# What does an antibody need to fit CopZ?

The antibody Fv studied here covers a helix face and neighbouring loops on the bacterial copper chaperone CopZ. All structures and binding effects described are computed predictions, not laboratory measurements.

Target sequence: MAETKIAIEGMSCQHCVMAVKKALGSVPGILETDVQIGSASVKFDDSKAKKEDIENSIEKAGYKVVRK

Starting design: VH: EVQLVQSGAEVKKPGSSVKVSCKASGGNFRFSIISWVRQAPGQGLEWMGGIAPFLEMINYAQKFQGRVTITADESTSTAYMELSSLRSEDTAVYYCARSSLPSEDVVISWGQGTLVTVSS VL: NFMLTQPHSVSESPGKTVTISCTRSSGSIGSEFVYWYQQRPGSAPTTVIYRNDKRPSGVPDRFSGSIDSSSNSASLTISGLKTEDEADYYCQSYETLTIAMVFGGGTKLTVL

Backbone model:
Amino acid sequence: MAETKIAIEGMSCQHCVMAVKKALGSVPGILETDVQIGSASVKFDDSKAKKEDIENSIEKAGYKVVRK
Amino acid sequence: EVQLVQSGAEVKKPGSSVKVSCKASGGNFRFSIISWVRQAPGQGLEWMGGIAPFLEMINYAQKFQGRVTITADESTSTAYMELSSLRSEDTAVYYCARSSLPSEDVVISWGQGTLVTVSS
Amino acid sequence: NFMLTQPHSVSESPGKTVTISCTRSSGSIGSEFVYWYQQRPGSAPTTVIYRNDKRPSGVPDRFSGSIDSSSNSASLTISGLKTEDEADYYCQSYETLTIAMVFGGGTKLTVL
């Protein structure tokens, strides 16, 4: 089991939080999510999903993931 | 720039139904929030309901629950509002309004309005 | 559920400043963004303020919005009033975690 916190640009409202939650819900292997304006904390089954899959789902919803 | 073009004015008899269309141009329709707002003569703005295709959400104002049906056709970028069992007090201008999920800076845009007159 | 309450009418002379209030009945005014719409007679509404205090392109900077947590209200302020500002003004917010809009009752601005 793995956990990651992802910084997200372009989230400024509660509808943005709902949209990111919706996007994450489509990724197989997601166990828990905590989405706030500007970030998402995700617990996932790392045998079913990678951090990259999580990041890509957020970007497909139209939000920019901040990567180091 | 997003523009919303609504269907033309209608005159209806009591007890009938009306279906108003709202075609969006520009932007990505799937990520829209489309709201239906009416205004009776001399009155304020009254929210009727809305649809957000990406969120898979439809919400209706309790006052209209059971009489209003809101749908969207993503292939034509068009939202619809159907109001049934019309009465004279349903005479109003019906507006659609749009915002967008991915853009935090998207201004809510308004359609031109559709006058629906209910008279015998 | 909450209500947004606006004064029914306000008036002021050209060149002066007017403030229109929008008071939230329950929950915090800051929990959801506030939007402001201008509606001239016979026309569709147009957005003059979004997300509490931001102006769309083409809206003059004499229009400003603010929120005040102590009075649990939002305000639309119009400085340098012009006769074309004579219109109805509505505030609007969303119910939390829905797409349901809540409108204020509207304020008729008269420019004398």

H: and L: mark the antibody's heavy and light chains, each numbered sequentially; unprefixed residues belong to CopZ. Each step modifies, and is compared with, the current lead, initially the starting design.

## Step 1

Problem: What does H:I33S/L:L97W do in CDR-H1 and CDR-L3?

Solution: The model finds binding far less likely. H:Ile33 originally rests against His15 and L:Leu97 against Met18, but the variant cannot be placed reliably. Lost nonpolar contact or added bulk could be responsible.

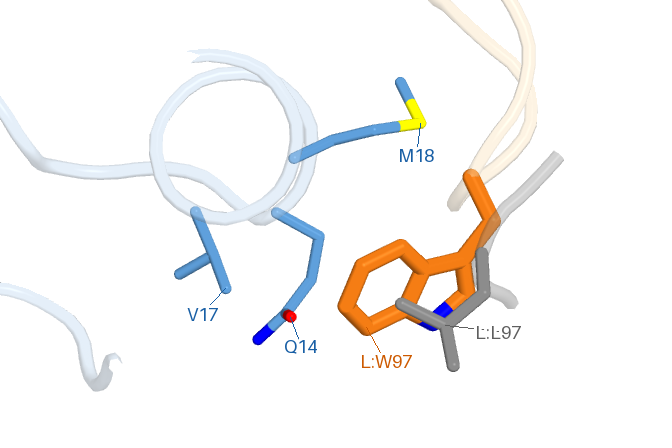
L:L97W is shown near Gln14, Val17 and Met18, with the old side chain gray, the new orange and target residues blue. Dashes in these pictures mark polar contacts in a single prediction; the text follows the consensus of the predictions, so the two can differ.

## Step 2

Problem: How does H:F54S/H:L101H fare in CDR-H2 and CDR-H3?

Solution: It is far less likely to bind, by the model, and its placement is uncertain. In the lead, H:Phe54 covers Ala19, Lys22 and Ala23, while H:Leu101 meets His15 and Ala19. Polar replacements probably suit this helix face poorly.

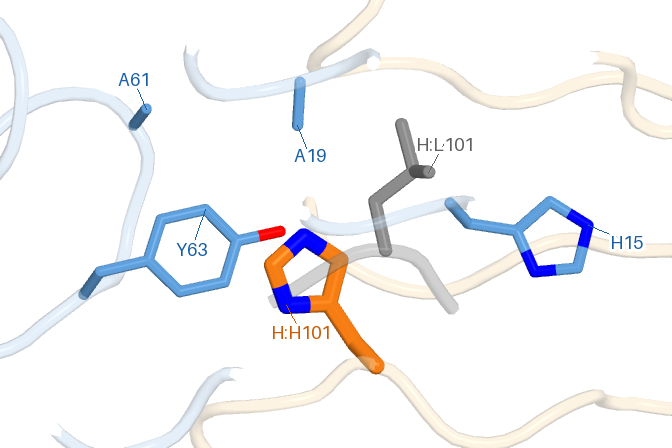
H:L101H appears with His15, Ala19, Ala61 and Tyr63.

## Step 3

Problem: What follows from H:I33N/H:E56Y/H:L101V?

Solution: Predicted binding becomes far less likely, with no dependable arrangement. The substitutions alter two hydrophobic neighbours of His15 and remove the charge that pairs H:Glu56 with Lys22; their effects cannot be separated.

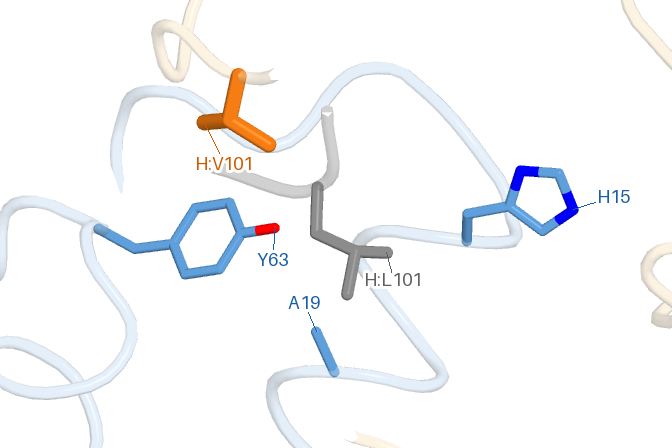
H:L101V is overlaid on the lead's pose beside His15, Ala19 and Tyr63.

## Step 4

Problem: What does L:S31H/L:F33I do in CDR-L1?

Solution: Binding is about as likely, by the model. L:His31 grazes Gln14, and L:Ile33 keeps phenylalanine's contact with Cys13 but loses Ser12. L:Arg51 now meets Ser12, perhaps compensating. The lead stays.

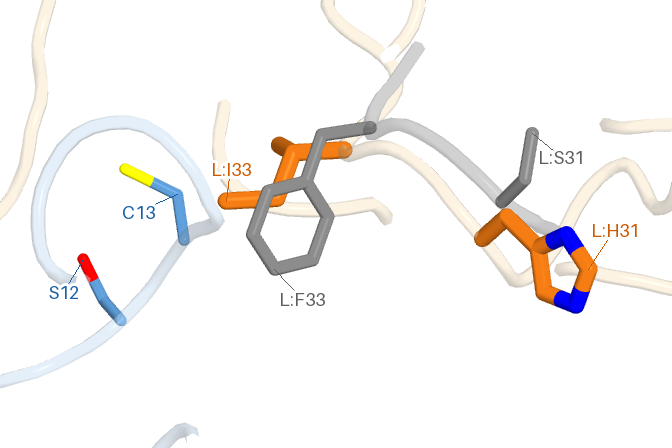
L:S31H/L:F33I is drawn with Ser12 and Cys13.

## Step 5

Problem: How does H:P102L affect the design?

Solution: The modelled chance of binding hardly moves, so it is not kept. Proline sits against Gly62, whereas leucine only brushes Ala61, Gly62 and Tyr63. New contacts, H:Ser103 with Gly10 and L:Arg51 with Ser12, bring no net gain.

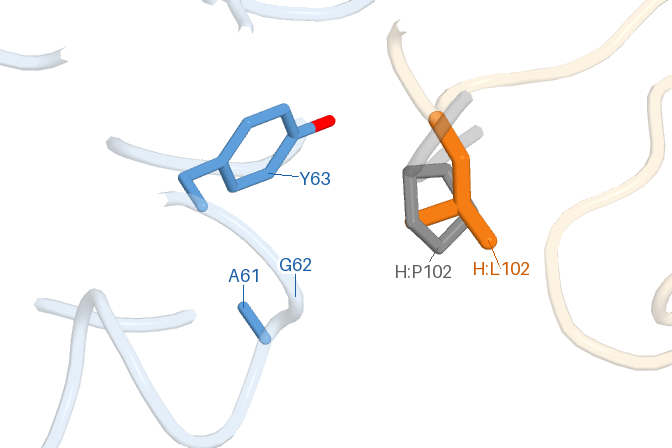
H:P102L appears beside Ala61, Gly62 and Tyr63.

## Step 6

Problem: What happens with H:L55Q in CDR-H2?

Solution: The variant is far less likely to bind, by the model, and finds no convincing position. Leucine lies against Met18 and Ala19, nonpolar side chains that presumably offer glutamine's amide little to bond with.

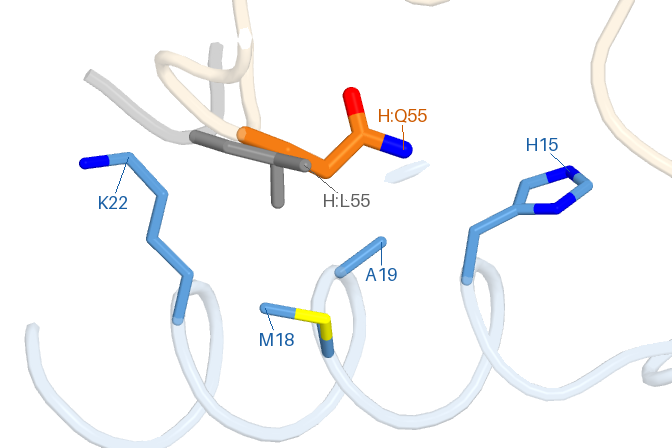
H:L55Q is shown among His15, Met18, Ala19 and Lys22.

## Step 7

Problem: What does H:F31M/H:S99K/H:S103D do in CDR-H1 and CDR-H3?

Solution: The model makes it far more likely to bind, and it becomes the current lead. Neither serine had a steady target partner. Now H:Lys99 hydrogen-bonds to His15, while H:Asp103 bonds to Ser12 and, backbone to backbone, Gly10. H:Met31 retains the Ala61 contact, though H:Leu101 leaves Ala19. The added hydrogen bonds plausibly help, but no substitution is tested alone.

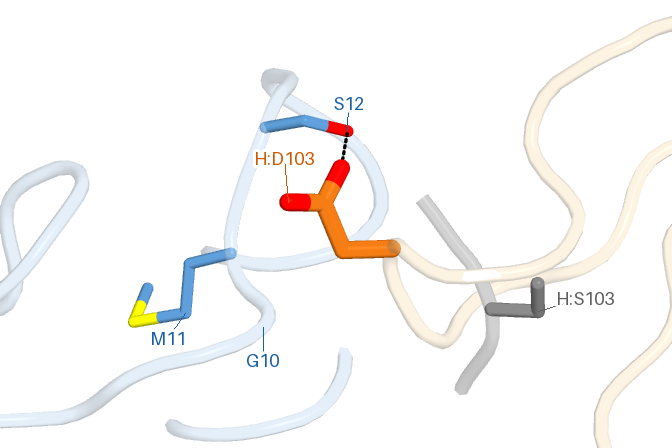
H:S103D appears with Gly10, Met11 and Ser12.

## Step 8

Problem: How does H:L101G fare?

Solution: Binding is far less likely in the prediction. Leucine contacts His15 and hydrogen-bonds through its backbone to Tyr63; glycine holds neither. H:Phe54 also loses Lys22 and Ala23, suggesting that the leucine steadies the wider interface.

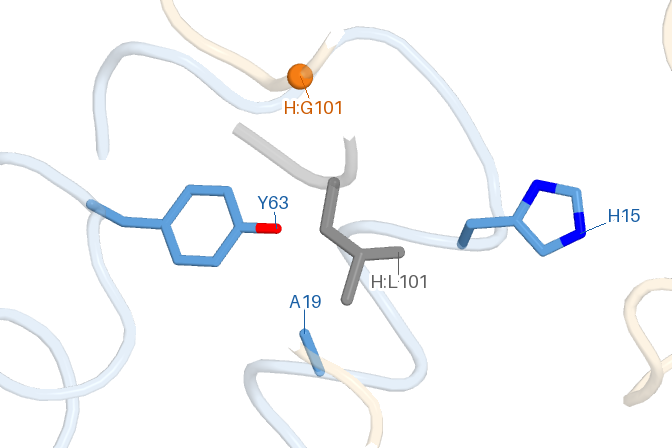
H:L101G is drawn beside His15, Ala19 and Tyr63.

## Step 9

Problem: What comes of H:K99F/H:V106T/L:I99L in the two CDR3 loops?

Solution: The model rates binding far less likely. H:Phe99 rests on Cys13, and its ring cannot reproduce lysine's hydrogen bond to His15, a plausible cause. H:Thr106 loses a faint Ser12 contact, while L:Leu99 still skims His15. Elsewhere, H:Met31 and H:Phe54 lose contacts.

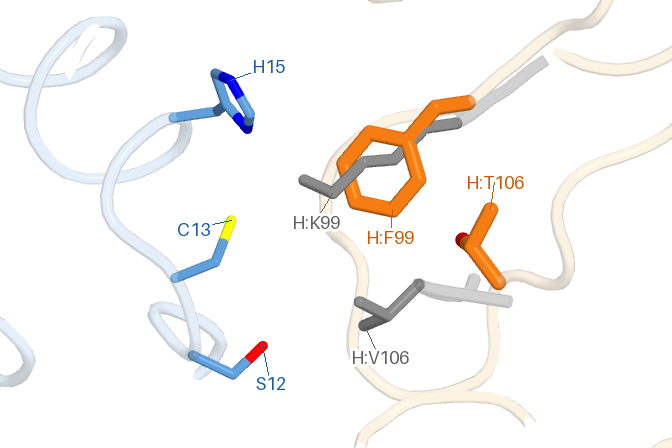
H:K99F/H:V106T appears with Ser12, Cys13 and His15.

## Step 10

Problem: What is the effect of L:F33N?

Solution: This variant is more likely to bind, by the model, and takes the lead. A ring lying against Ser12 and Cys13 gives way to an amide hydrogen-bonded to the Ser12 backbone. This loop apparently rewards a polar partner.

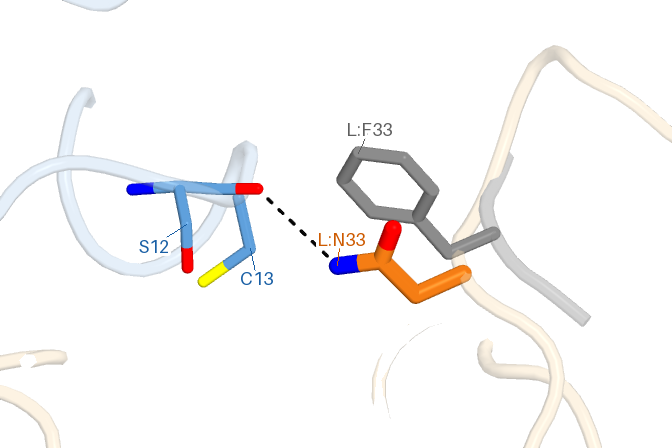
L:F33N is shown beside Ser12 and Cys13.

## Step 11

Problem: What does H:F54R/H:E56N do?

Solution: It makes predicted binding far less likely. Of phenylalanine's partners, Ala19, Lys22, Ala23 and Ala61, arginine keeps only Ala23, and H:Asn56 gives up the Lys22 salt bridge. New H:Asp103 contacts with Gly10 and Met11 evidently cannot compensate.

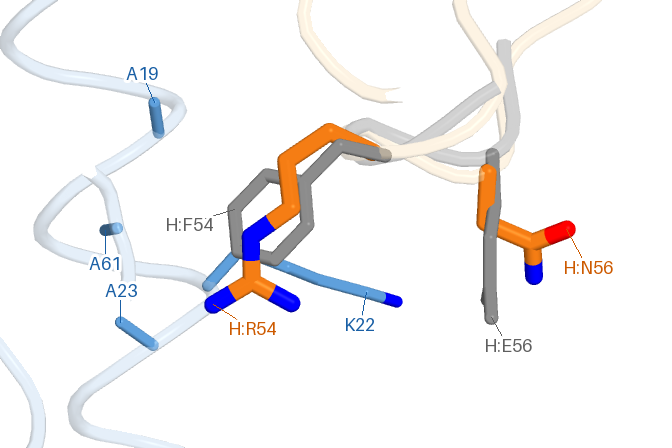
H:F54R/H:E56N appears with Ala19, Lys22, Ala23 and Ala61.

## Step 12

Problem: How does H:I33T/L:T98M fare?

Solution: By the model, binding is far less likely, and no trustworthy complex emerges. Both original residues engage His15, H:Ile33 by packing and L:Thr98 through a backbone hydrogen bond, so either substitution might disturb its surroundings.

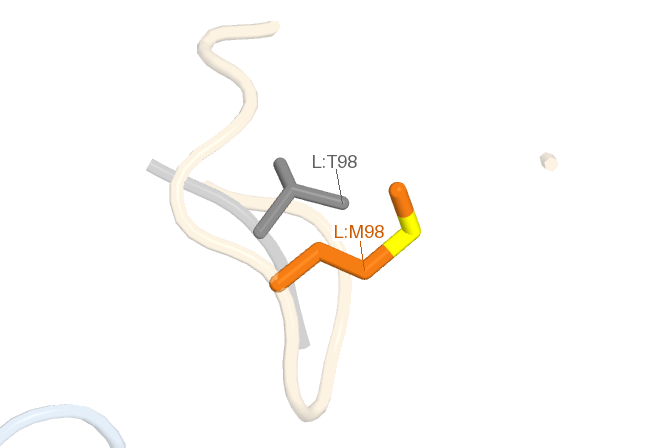
L:T98M is shown with no target residue near enough to draw.

## Step 13

Problem: What follows from H:L101F/L:R51Q in CDR-H3 and CDR-L2?

Solution: The pair is far less likely to bind, the model predicts. Phenylalanine only grazes His15, Ala19 and Tyr63, losing leucine's backbone hydrogen bond, perhaps because the ring fits poorly. L:Gln51 hydrogen-bonds to Ser12, where arginine packed, but H:Phe54 slips off Lys22 and Ala23.

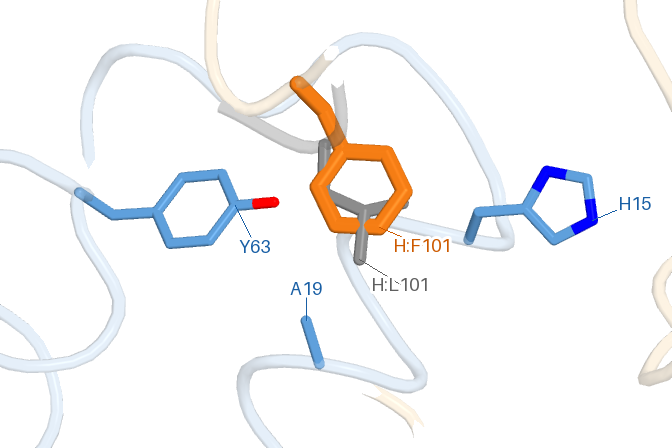
H:L101F appears beside His15, Ala19 and Tyr63.

## Step 14

Problem: What happens with H:M31F/L:N33D?

Solution: Modelled binding becomes far less likely. H:Phe31 still meets Ala61, but L:Asp33 loses the Ser12 backbone bond, possibly because a carboxylate cannot donate hydrogen bonds as an amide does. H:Phe54 again loses Lys22 and Ala23. Either substitution may contribute.

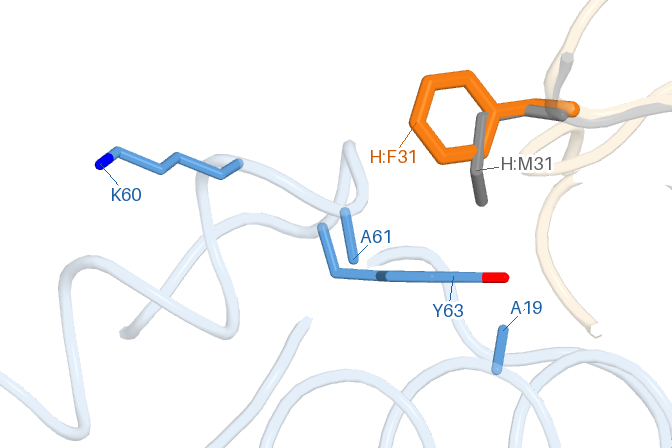
H:M31F is drawn with Ala19, Lys60, Ala61 and Tyr63.

## Step 15

Problem: What does H:P102L/L:N33Q do?

Solution: Binding is more likely, by the model, and both substitutions are carried forward. H:Leu102 reaches Tyr63 as well as Gly62. The longer amide of L:Gln33 keeps the Ser12 backbone bond and adds contact with Cys13, though L:Arg51 leaves Ser12. H:P102L alone is neutral in step 5, but on a different background, so the credit remains unassigned.

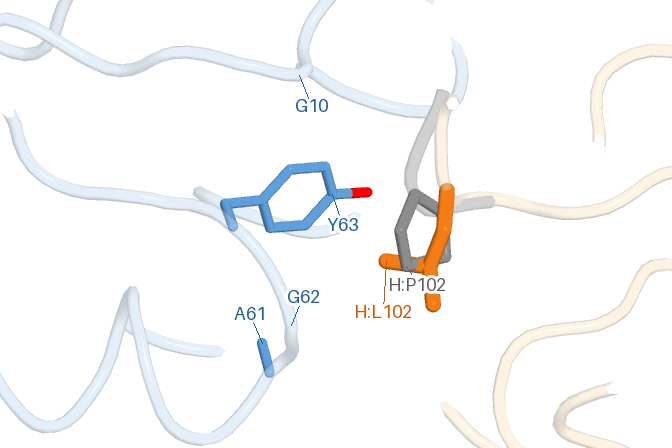
H:P102L appears with Gly10, Ala61, Gly62 and Tyr63.

## Step 16

Problem: How does L:Y94D fare in CDR-L3?

Solution: The model finds it less likely to bind. Both residues lie against His15, so the contacts do not explain the drop; an aromatic ring may simply cover histidine better.

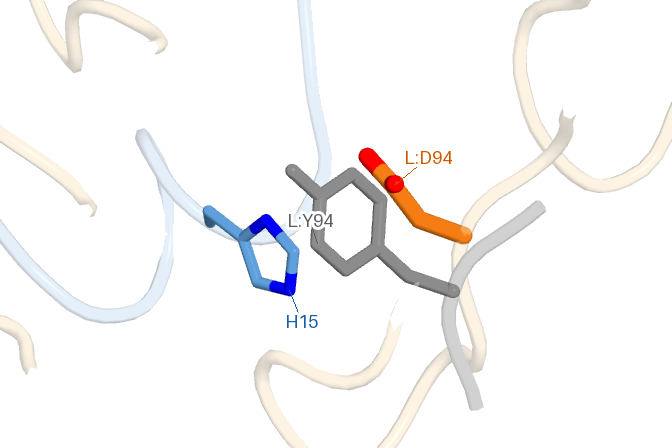
L:Y94D is shown beside His15.

## Step 17

Problem: What is the effect of L:L97S?

Solution: Predicted binding is about equally likely, and the lead is unchanged. Leucine and serine both merely brush Met18, suggesting that this side chain contributes little here.

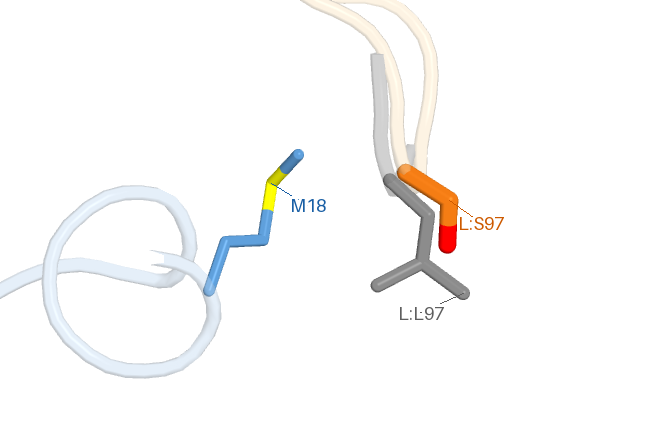
L:L97S appears next to Met18.

## Step 18

Problem: What comes of H:K99W/L:Q33L?

Solution: The variant is far less likely to bind, by the model. H:Trp99 still touches His15 and L:Leu33 still touches Cys13, but the hydrogen bonds to His15 and the Ser12 backbone vanish. Packing alone seems a poor replacement.

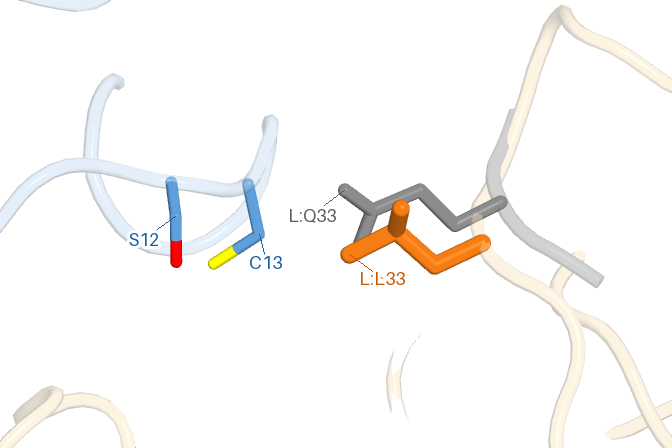
L:Q33L is drawn with Ser12 and Cys13.

## What does CopZ want from a binder?

The best design overall comes from step 15 and carries H:F31M/H:S99K/H:P102L/H:S103D/L:F33Q. The model places it confidently and finds it far more likely to bind than the start.

Final sequence: VH: EVQLVQSGAEVKKPGSSVKVSCKASGGNFRMSIISWVRQAPGQGLEWMGGIAPFLEMINYAQKFQGRVTITADESTSTAYMELSSLRSEDTAVYYCARKSLLDEDVVISWGQGTLVTVSS VL: NFMLTQPHSVSESPGKTVTISCTRSSGSIGSEQVYWYQQRPGSAPTTVIYRNDKRPSGVPDRFSGSIDSSSNSASLTISGLKTEDEADYYCQSYETLTIAMVFGGGTKLTVL

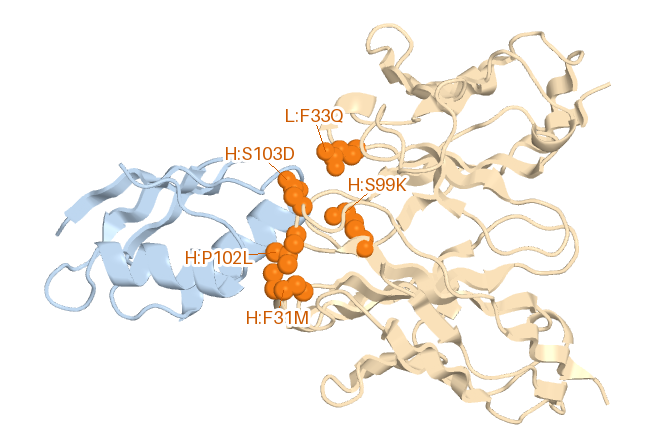
The final complex shows CopZ in pale blue and the antibody in pale orange, with side chains that differ from the start as orange spheres.

Along the helix, the predictions favor hydrophobic cover from H:Phe54, H:Leu55 and H:Leu101, with acidic H:Glu56 beside Lys22. Around His15, they favor packing from H:Ile33 and L:Tyr94, plus hydrogen bonds from H:Lys99 and the L:Thr98 backbone. At Ser12, they prefer polar partners: H:Asp103 and an amide such as L:Gln33. H:Met31 and H:Leu102 cover the stretch from Ala61 to Tyr63.

Single substitutions argue most directly against making H:Leu55 polar, stripping H:Leu101 to glycine or replacing L:Tyr94 with an acid. Combined substitutions also caution against aromatics in place of H:Lys99 and polar residues in place of H:Ile33 or H:Phe54.